# Editing a minibinder against a Streptomyces DUF7739 domain-containing protein

An arginine on a helix of the target, a DUF7739 domain-containing protein from Streptomyces, lay at the centre of the modelled site. Both helices of an 86-residue minibinder met it, with nonpolar, polar and acidic side chains.

Target sequence: MGWNISHGGTRYGFSYSGVAMLRDHIKDAATRSERRLLDTVLAKRSSDPFSIPPRDARRMGDVLLAVADRLPVAGGDDWQGMARQIGESAIRAADANEPWRWS

Starting binder: MTQKERYAILDINDAIADKILNSVDAVEKAIIAYLKKKGHSKDSPLVKKVIKTFDAIEDIIIPILNKSTEKLAKLLDEIIEEEKNN

Folding the sequences together gives this model.
């Protein structure tokens, strides 16, 4: 079971546990202000769908990309790559002027 | 209300939230600076306890700030929607 991240007709899938583990790594790498902003999306306690307006999505995507540079890439885990993929999807939603959806 | 006006209000809210978090960080830093002056290293159990305590404080504060922001955003959306009905 997992999140589907989309805008318009595009979508990407991530497991709930994968997003939770990413959030834990972000918590260690992000400033408190970056963490507060990203937690509006990454620390959801329910599976209820939500969407983010394009301006907010761009802001979150920019922060995700900045934090991604500080995330580990060693071993079998690519938290940097996952954060970049999610951040880039937010920026694509903003560029398209479409809501960034998590369902 | 326009979307520009809505974002201007939310930006004020975000600046206040950032100031609150920066103020908590400043208290933590002041305590650590005091302990360092008293001869504690960064590896001291007491310095580590201060860091862990403030991490727990942030874990309480951040969800409250985000819930407050969510309620404000919902209020602004309701004002915009009411204006469409005039």
């Amino acid at each position: 079971m997992g999140w589907n991240i989309s805008h318009g007709g595009t979508r990407y899938g991530f497991s709930y546990s994968g997003v939770a583990m990413l959030r834990d790594h972000i918590k260690d790498a992000a400033t408190r202000s970056e963490r507060r902003l990203l937690d509006t999306v990454l620390a959801k306690r329910s599976s209820d769908p939500f969407s983010i307006p394009p301006r907010d999505a761009r802001r979150m995507g920019d922060v995700l990309l900045a934090v991604a540079d500080r995330l580990p890439v060693a071993g079998g885990d690519d938290w940097q790559g996952m954060a970049r993929q999610i951040g880039e999807s937010a920026i694509r939603a903003a560029d398209a002027n479409e809501p960034w959806r998590w369902s | 209300m326009t979307q520009k006006e809505r974002y201007a209000i939310l930006d004020i809210n975000d600046a206040i939230a950032d100031k609150i978090l920066n103020s908590v960080d400043a208290v933590e830093k002041a305590i650590i600076a005091y302990l360092k002056k008293k001869g504690h290293s960064k590896d001291s159990p007491l310095v580590k306890k201060v860091i862990k305590t403030f991490d727990a404080i942030e874990d309480i504060i951040i969800p409250i700030l985000n819930k407050s922001t969510e309620k404000l955003a919902k209020l602004l959306d309701e004002i915009i929607e009411e204006e469409k009905n005039n």

That residue, Arg36, shared the site with the target's Lys27, Arg32, Arg35, Arg55 and Arg59. All structures and outcomes below were computed, and none was confirmed by experiment. Each candidate was made from, and compared with, the working design, meaning the best up to that point. Edited residues always belong to the binder.

## 1. Leu21→Glu

Leu21, in the first helix, rested against target Arg36. Glutamate was predicted to be damaging and was dropped. The candidate could not be placed reliably on the target; possibly the arginine's hydrocarbon stem needed nonpolar cover here more than an opposite charge.

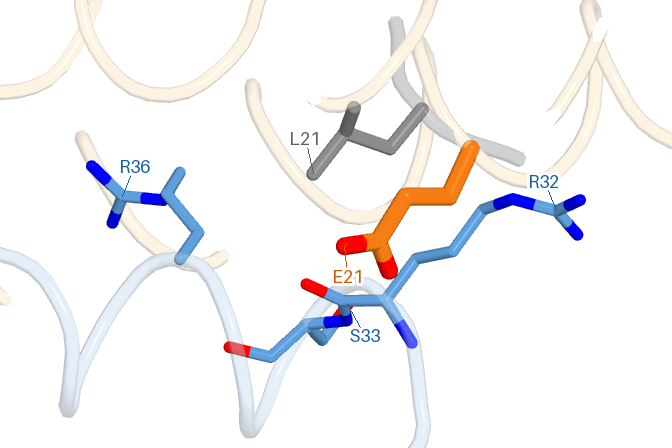
Leu21→Glu is overlaid on the earlier pose, with the old side chain gray, the new one orange, and target Arg32, Ser33 and Arg36 blue. In every panel, a dashed line is a polar contact in that particular model; the text follows the consensus of the predictions, so the two can differ.

## 2. Ile62→Trp

Ile62, in the second helix, lay against target Arg35 and Arg36. The tryptophan candidate was expected to be a weaker binder. Its docking was uncertain, perhaps because the indole did not fit a space suited to isoleucine.

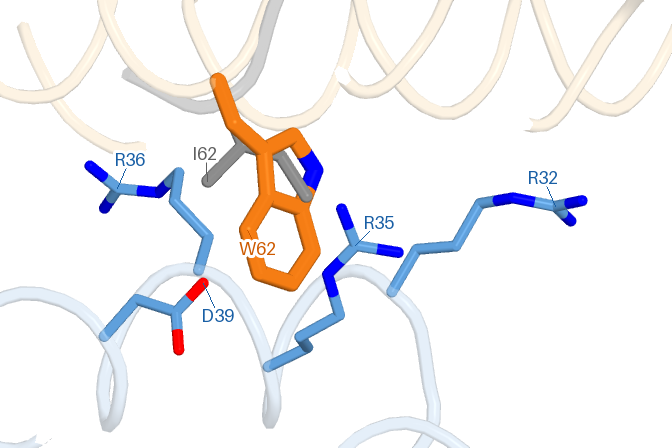
Ile62→Trp is overlaid on the earlier pose beside target Arg32, Arg35, Arg36 and Asp39.

## 3. Asp14→Val

From the first helix, Asp14 formed salt bridges with target Arg36 and Arg59. Valine was expected to hurt. No dependable complex emerged, plausibly because a nonpolar side chain cannot balance those charges.

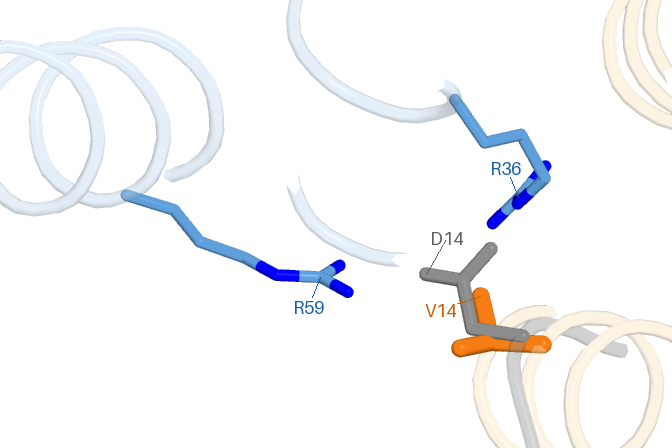
Asp14→Val is superimposed on the earlier pose with target Arg36 and Arg59.

## 4. Asp11→Leu + Ala17→Gly

In the first helix, Asp11 paired with target Arg55 and Ala17 touched target Arg36. Together the edits were predicted to be damaging, and the binding geometry was unresolved. Lost charge, lost packing or glycine's loosening of the helix could each have contributed.

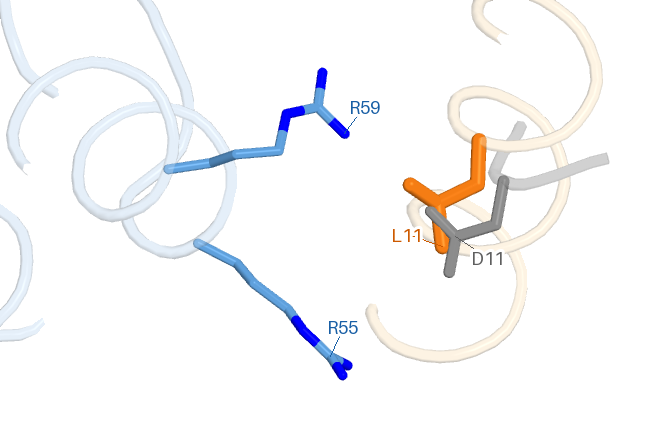
Asp11→Leu is shown with target Arg55 and Arg59.

## 5. Ala73→His

Ala73, in the second helix, had no steady contact with the target. Histidine was predicted to be advantageous and entered the working design. It hydrogen-bonded to target Asp56. Target Arg55 also gained packing and a backbone hydrogen bond with binder Leu10, and a salt bridge with binder Asp14. The longer polar side chain probably secured this end of the interface.

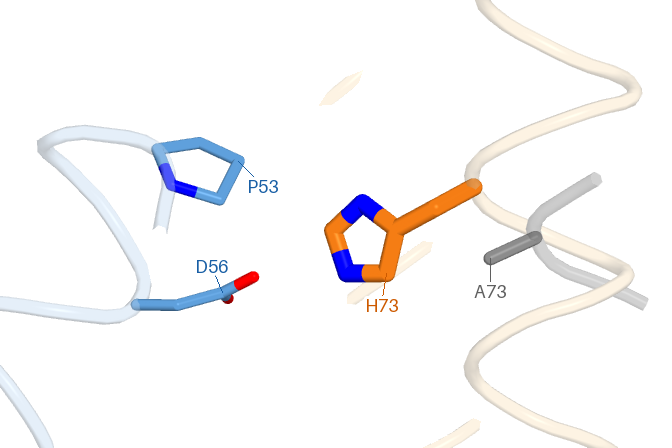
Ala73→His is shown with target Pro53 and Asp56.

## 6. Thr69→Tyr

Thr69, a helical turn from His73, only grazed target Arg36. Tyrosine was expected to hurt badly. With no trustworthy arrangement to inspect, crowding by the large ring remained a guess.

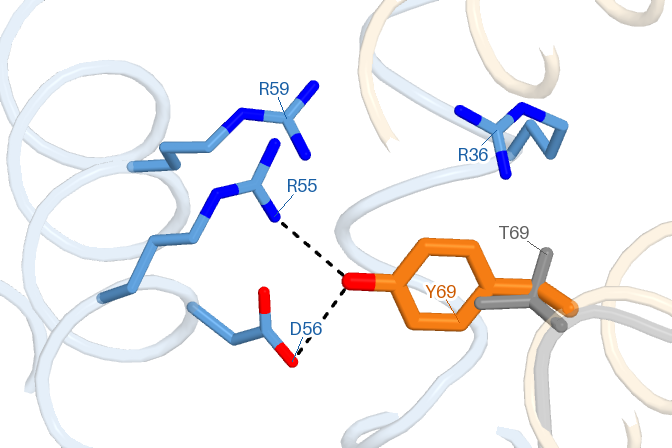
Thr69→Tyr appears among target Arg36, Arg55, Asp56 and Arg59.

## 7. Asp11→Gln

Asp11, the salt-bridge partner of target Arg55, was now changed alone. A much weaker binder was expected, and its position on the target was unclear. As with leucine earlier, the negative charge was gone, suggesting that polarity alone could not replace it.

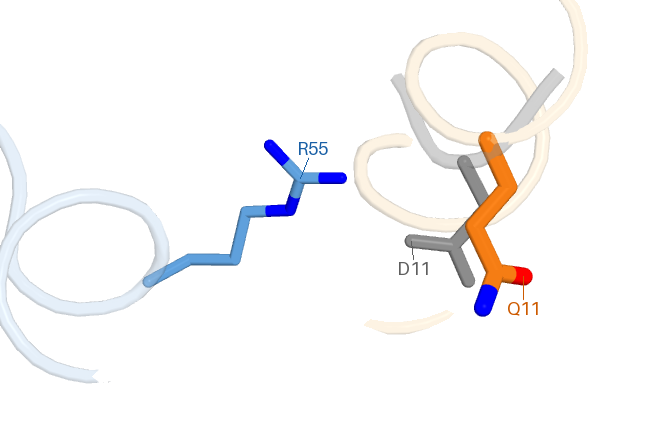
Asp11→Gln is overlaid on the earlier pose next to target Arg55.

## 8. Tyr7→Asn

Tyr7, early in the first helix, leaned on target Arg55. Asparagine was expected to help and was carried forward. It lay against the same arginine, so the contacts did not explain the gain, although an aromatic ring appeared unnecessary.

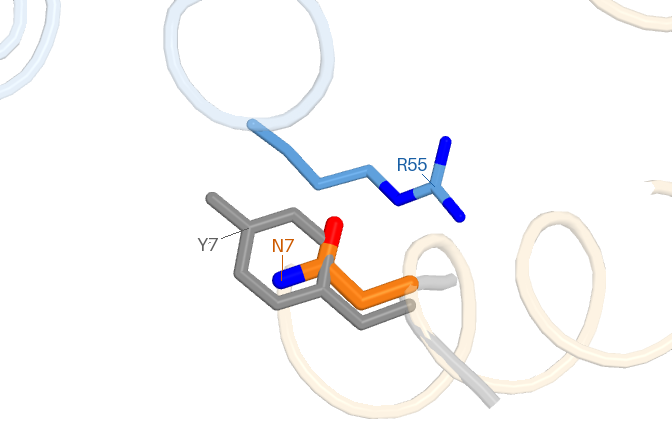
Tyr7→Asn is shown beside target Arg55.

## 9. Asn7→Glu

The newly adopted Asn7 sat against target Arg55. Glutamate was predicted to be damaging, so asparagine stayed. Glu7 kept the packing but formed no salt bridge, which suggests that an acid offers little merely by being near an arginine.

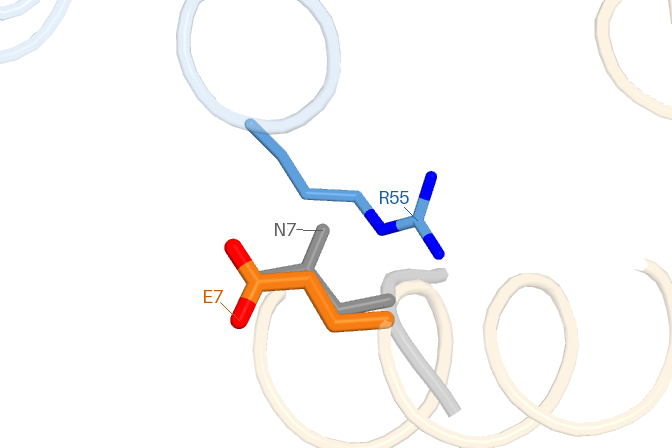
Asn7→Glu is shown beside target Arg55.

## 10. Asp14→Asn

Asp14 by now bridged target Arg36, Arg55 and Arg59, also resting on Arg59 and lying near the like-charged target Asp56. The edit was predicted to be severely damaging, and no reliable complex was obtained. Asparagine nearly matches aspartate in shape, so charge was probably what mattered, outweighing any repulsion from Asp56.

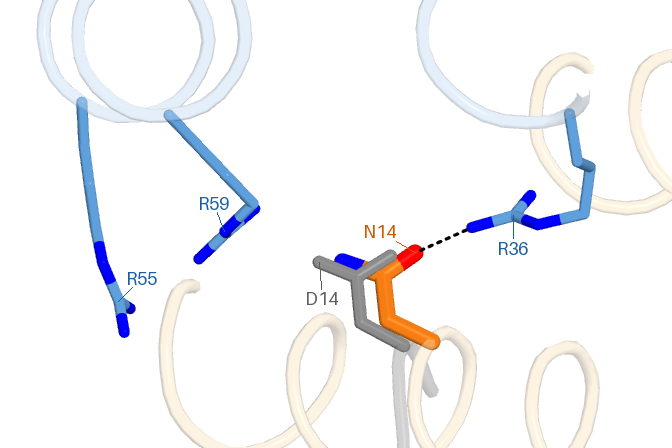
Asp14→Asn appears with target Arg36, Arg55 and Arg59.

## 11. Ile12→Glu + Phe54→Tyr

Ile12, in the first helix, made no lasting target contact, while Phe54, in the second, brushed target Arg32. This candidate was expected to be a stronger binder and became the working design. Contacts at both positions were unchanged. Elsewhere, binder Glu58 gained packing and a salt bridge with target Arg35, and target Arg32 gained contact with binder Leu21 but lost its bridge to binder Asp55. The benefit seemed indirect and could not be assigned to either edit.

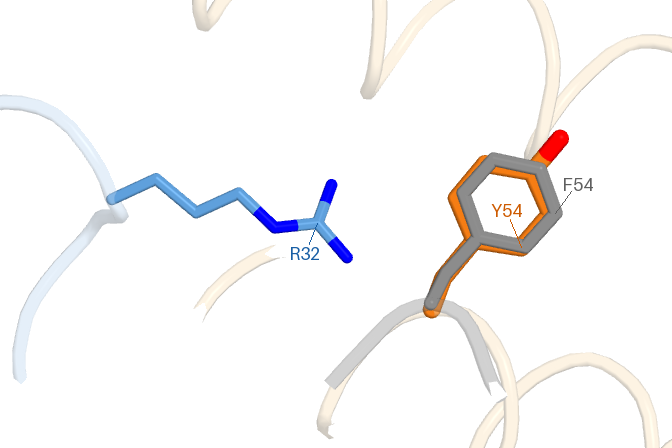
Phe54→Tyr is shown near target Arg32.

## 12. Ile62→Val

Ile62 still spanned target Arg35 and Arg36. Shortening it by one carbon was expected to hurt greatly. Valine reached only Arg36, and the surrounding contacts shifted: salt bridges from binder Asp25 to target Arg32 and binder Asp59 to target Lys27 disappeared while others formed. Taken with tryptophan, this pointed to a narrow size preference.

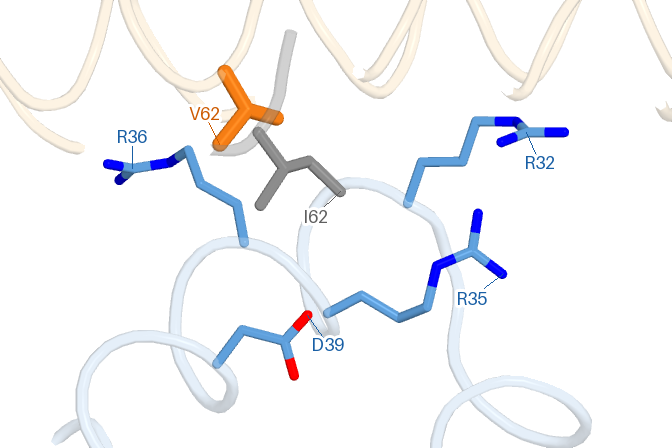
Ile62→Val appears with target Arg32, Arg35, Arg36 and Asp39.

## 13. Leu10→Asn + Val24→Asn

In the first helix, Leu10 held target Arg55 through packing and a backbone hydrogen bond, and Val24 skimmed target Arg32. The pair was predicted to be highly damaging. Asn24 remained marginal, while Asn10 lost steady contact. Links from binder Asp14 to target Arg55 and binder His73 to target Asp56 also vanished. Position 10 was the likelier cause, though the edits were not separated.

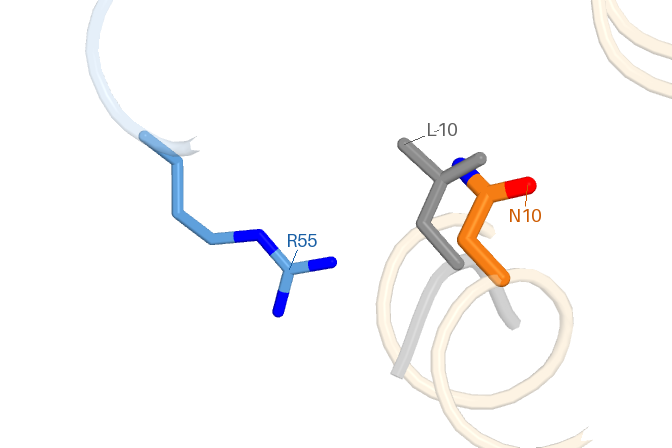
Leu10→Asn is shown with target Arg55.

## 14. His73→Arg

His73 hydrogen-bonded to target Asp56. With arginine, the candidate was expected to be a far weaker binder. Arg73 formed a salt bridge with Asp56 but came close to target Arg55, and binder Glu58 lost its hold on target Arg35. Repulsion between the arginines may have outweighed the new ion pair.

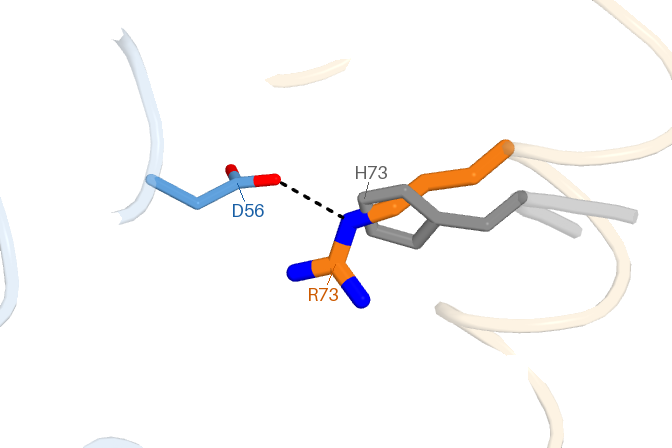
His73→Arg is shown with target Asp56.

## 15. Asp14→Met + Leu65→Ala

Asp14 paired with target Arg36, Arg55 and Arg59, and Leu65 covered Arg36 from the second helix. Changing both was expected to hurt severely, and the binder found no convincing placement. The result agreed with the earlier losses of charge at position 14, leaving the cost of trimming Leu65 unknown.

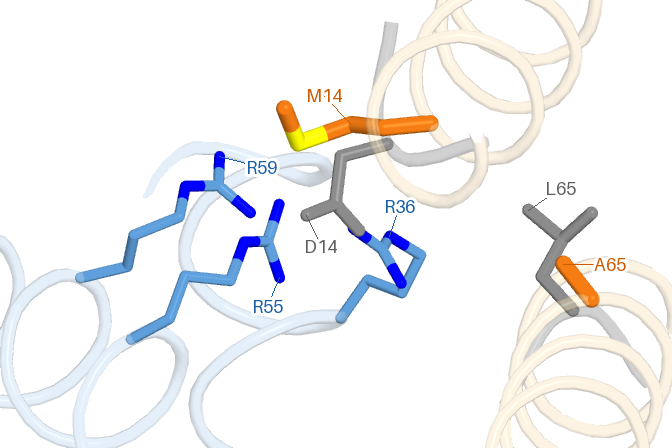
Asp14→Met + Leu65→Ala is overlaid on the earlier pose with target Arg36, Arg55 and Arg59.

## 16. Asn7→Thr

Asn7 remained in contact with target Arg55. Threonine was predicted to be strongly damaging. It scarcely reached the arginine, unlike tyrosine, asparagine and glutamate, so its short, branched side chain may have been the difficulty.

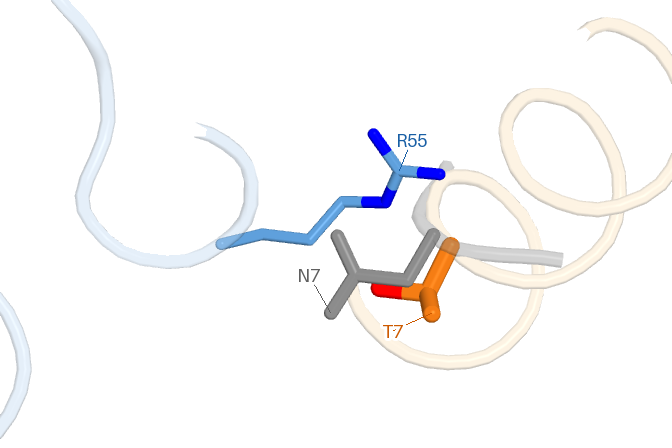
Asn7→Thr is shown beside target Arg55.

## 17. Glu58→Ala

Glu58, in the second helix, lay against target Arg32 and Arg35 and formed salt bridges with both. Alanine was predicted to be advantageous and was kept. Ala58 still touched Arg32, which regained its bridge to binder Asp55 but lost contact with binder Leu21. The hydrogen bond from binder Asp18 to target Ser33 also went. Neighbouring acids may have made Glu58 redundant, and alanine favors helices, but the contacts alone did not explain the gain.

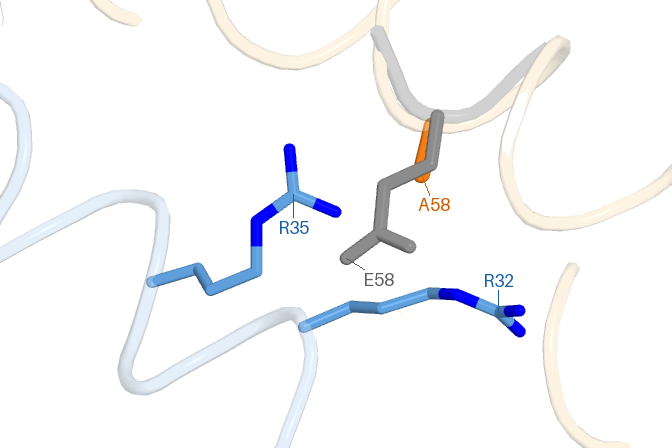
Glu58→Ala appears with target Arg32 and Arg35.

## 18. Leu10→Arg

Leu10 provided packing and a backbone hydrogen bond to target Arg55. Arginine was expected to hurt and was not adopted. Arg10 paired with target Asp56 but sat near Arg55, which lost its bridge to binder Asp14. As at position 73, reaching the acid seemed to carry a cost in repulsion.

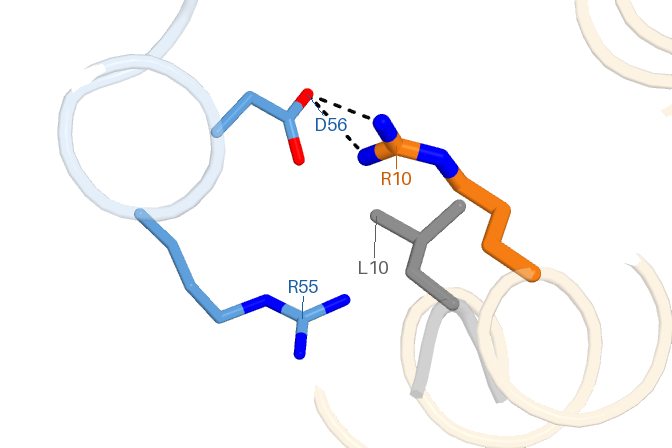
Leu10→Arg is shown with target Arg55 and Asp56.

## The final design and what the target favors

Candidate 17 was the best overall, carrying Tyr7→Asn + Ile12→Glu + Phe54→Tyr + Glu58→Ala + Ala73→His. It was expected to be a much stronger binder than the starting design.

Final binder: MTQKERNAILDENDAIADKILNSVDAVEKAIIAYLKKKGHSKDSPLVKKVIKTYDAIADIIIPILNKSTEKLHKLLDEIIEEEKNN

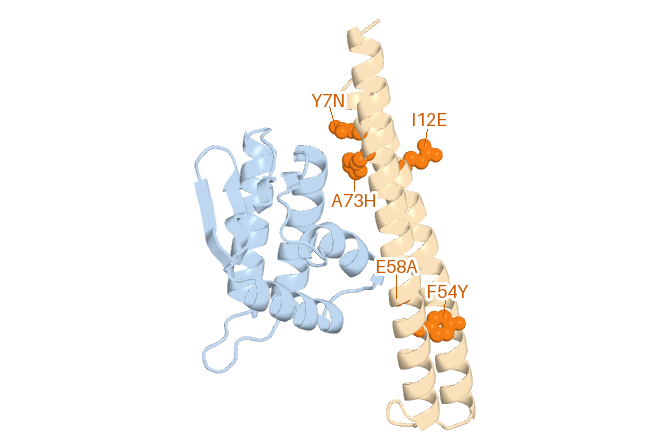
The final complex is shown with the target pale blue, the binder pale orange, and side chains that differ from the start as orange spheres.

The predictions favored well-placed acids against this arginine-rich surface, above all binder Asp14 among target Arg36, Arg55 and Arg59, and binder Asp11 beside Arg55. Binder Asp25, Glu28 and Asp55 paired with target Arg32, and binder Asp59 with target Lys27 and Arg35, though these acids were never edited.

Nonpolar contact with the arginines was also favored: binder Leu10 on target Arg55, Leu21 on target Arg36, and the closely fitted Ile62 across target Arg35 and Arg36. Binder Ala17, Leu65 and the hydrogen-bonding Asn66 completed the surroundings of Arg36. Among the side chains tried elsewhere on the binder, the predictions preferred asparagine at 7, alanine at 58, and histidine at 73 as a partner for target Asp56.

They argued against neutralizing binder positions 11 or 14, resizing 62, placing a bulky ring at 69, or bringing arginine near target Arg55. Extra negative charge was no general remedy, since glutamate at 7, 21 or 58 was predicted to do worse than the uncharged residue finally kept there.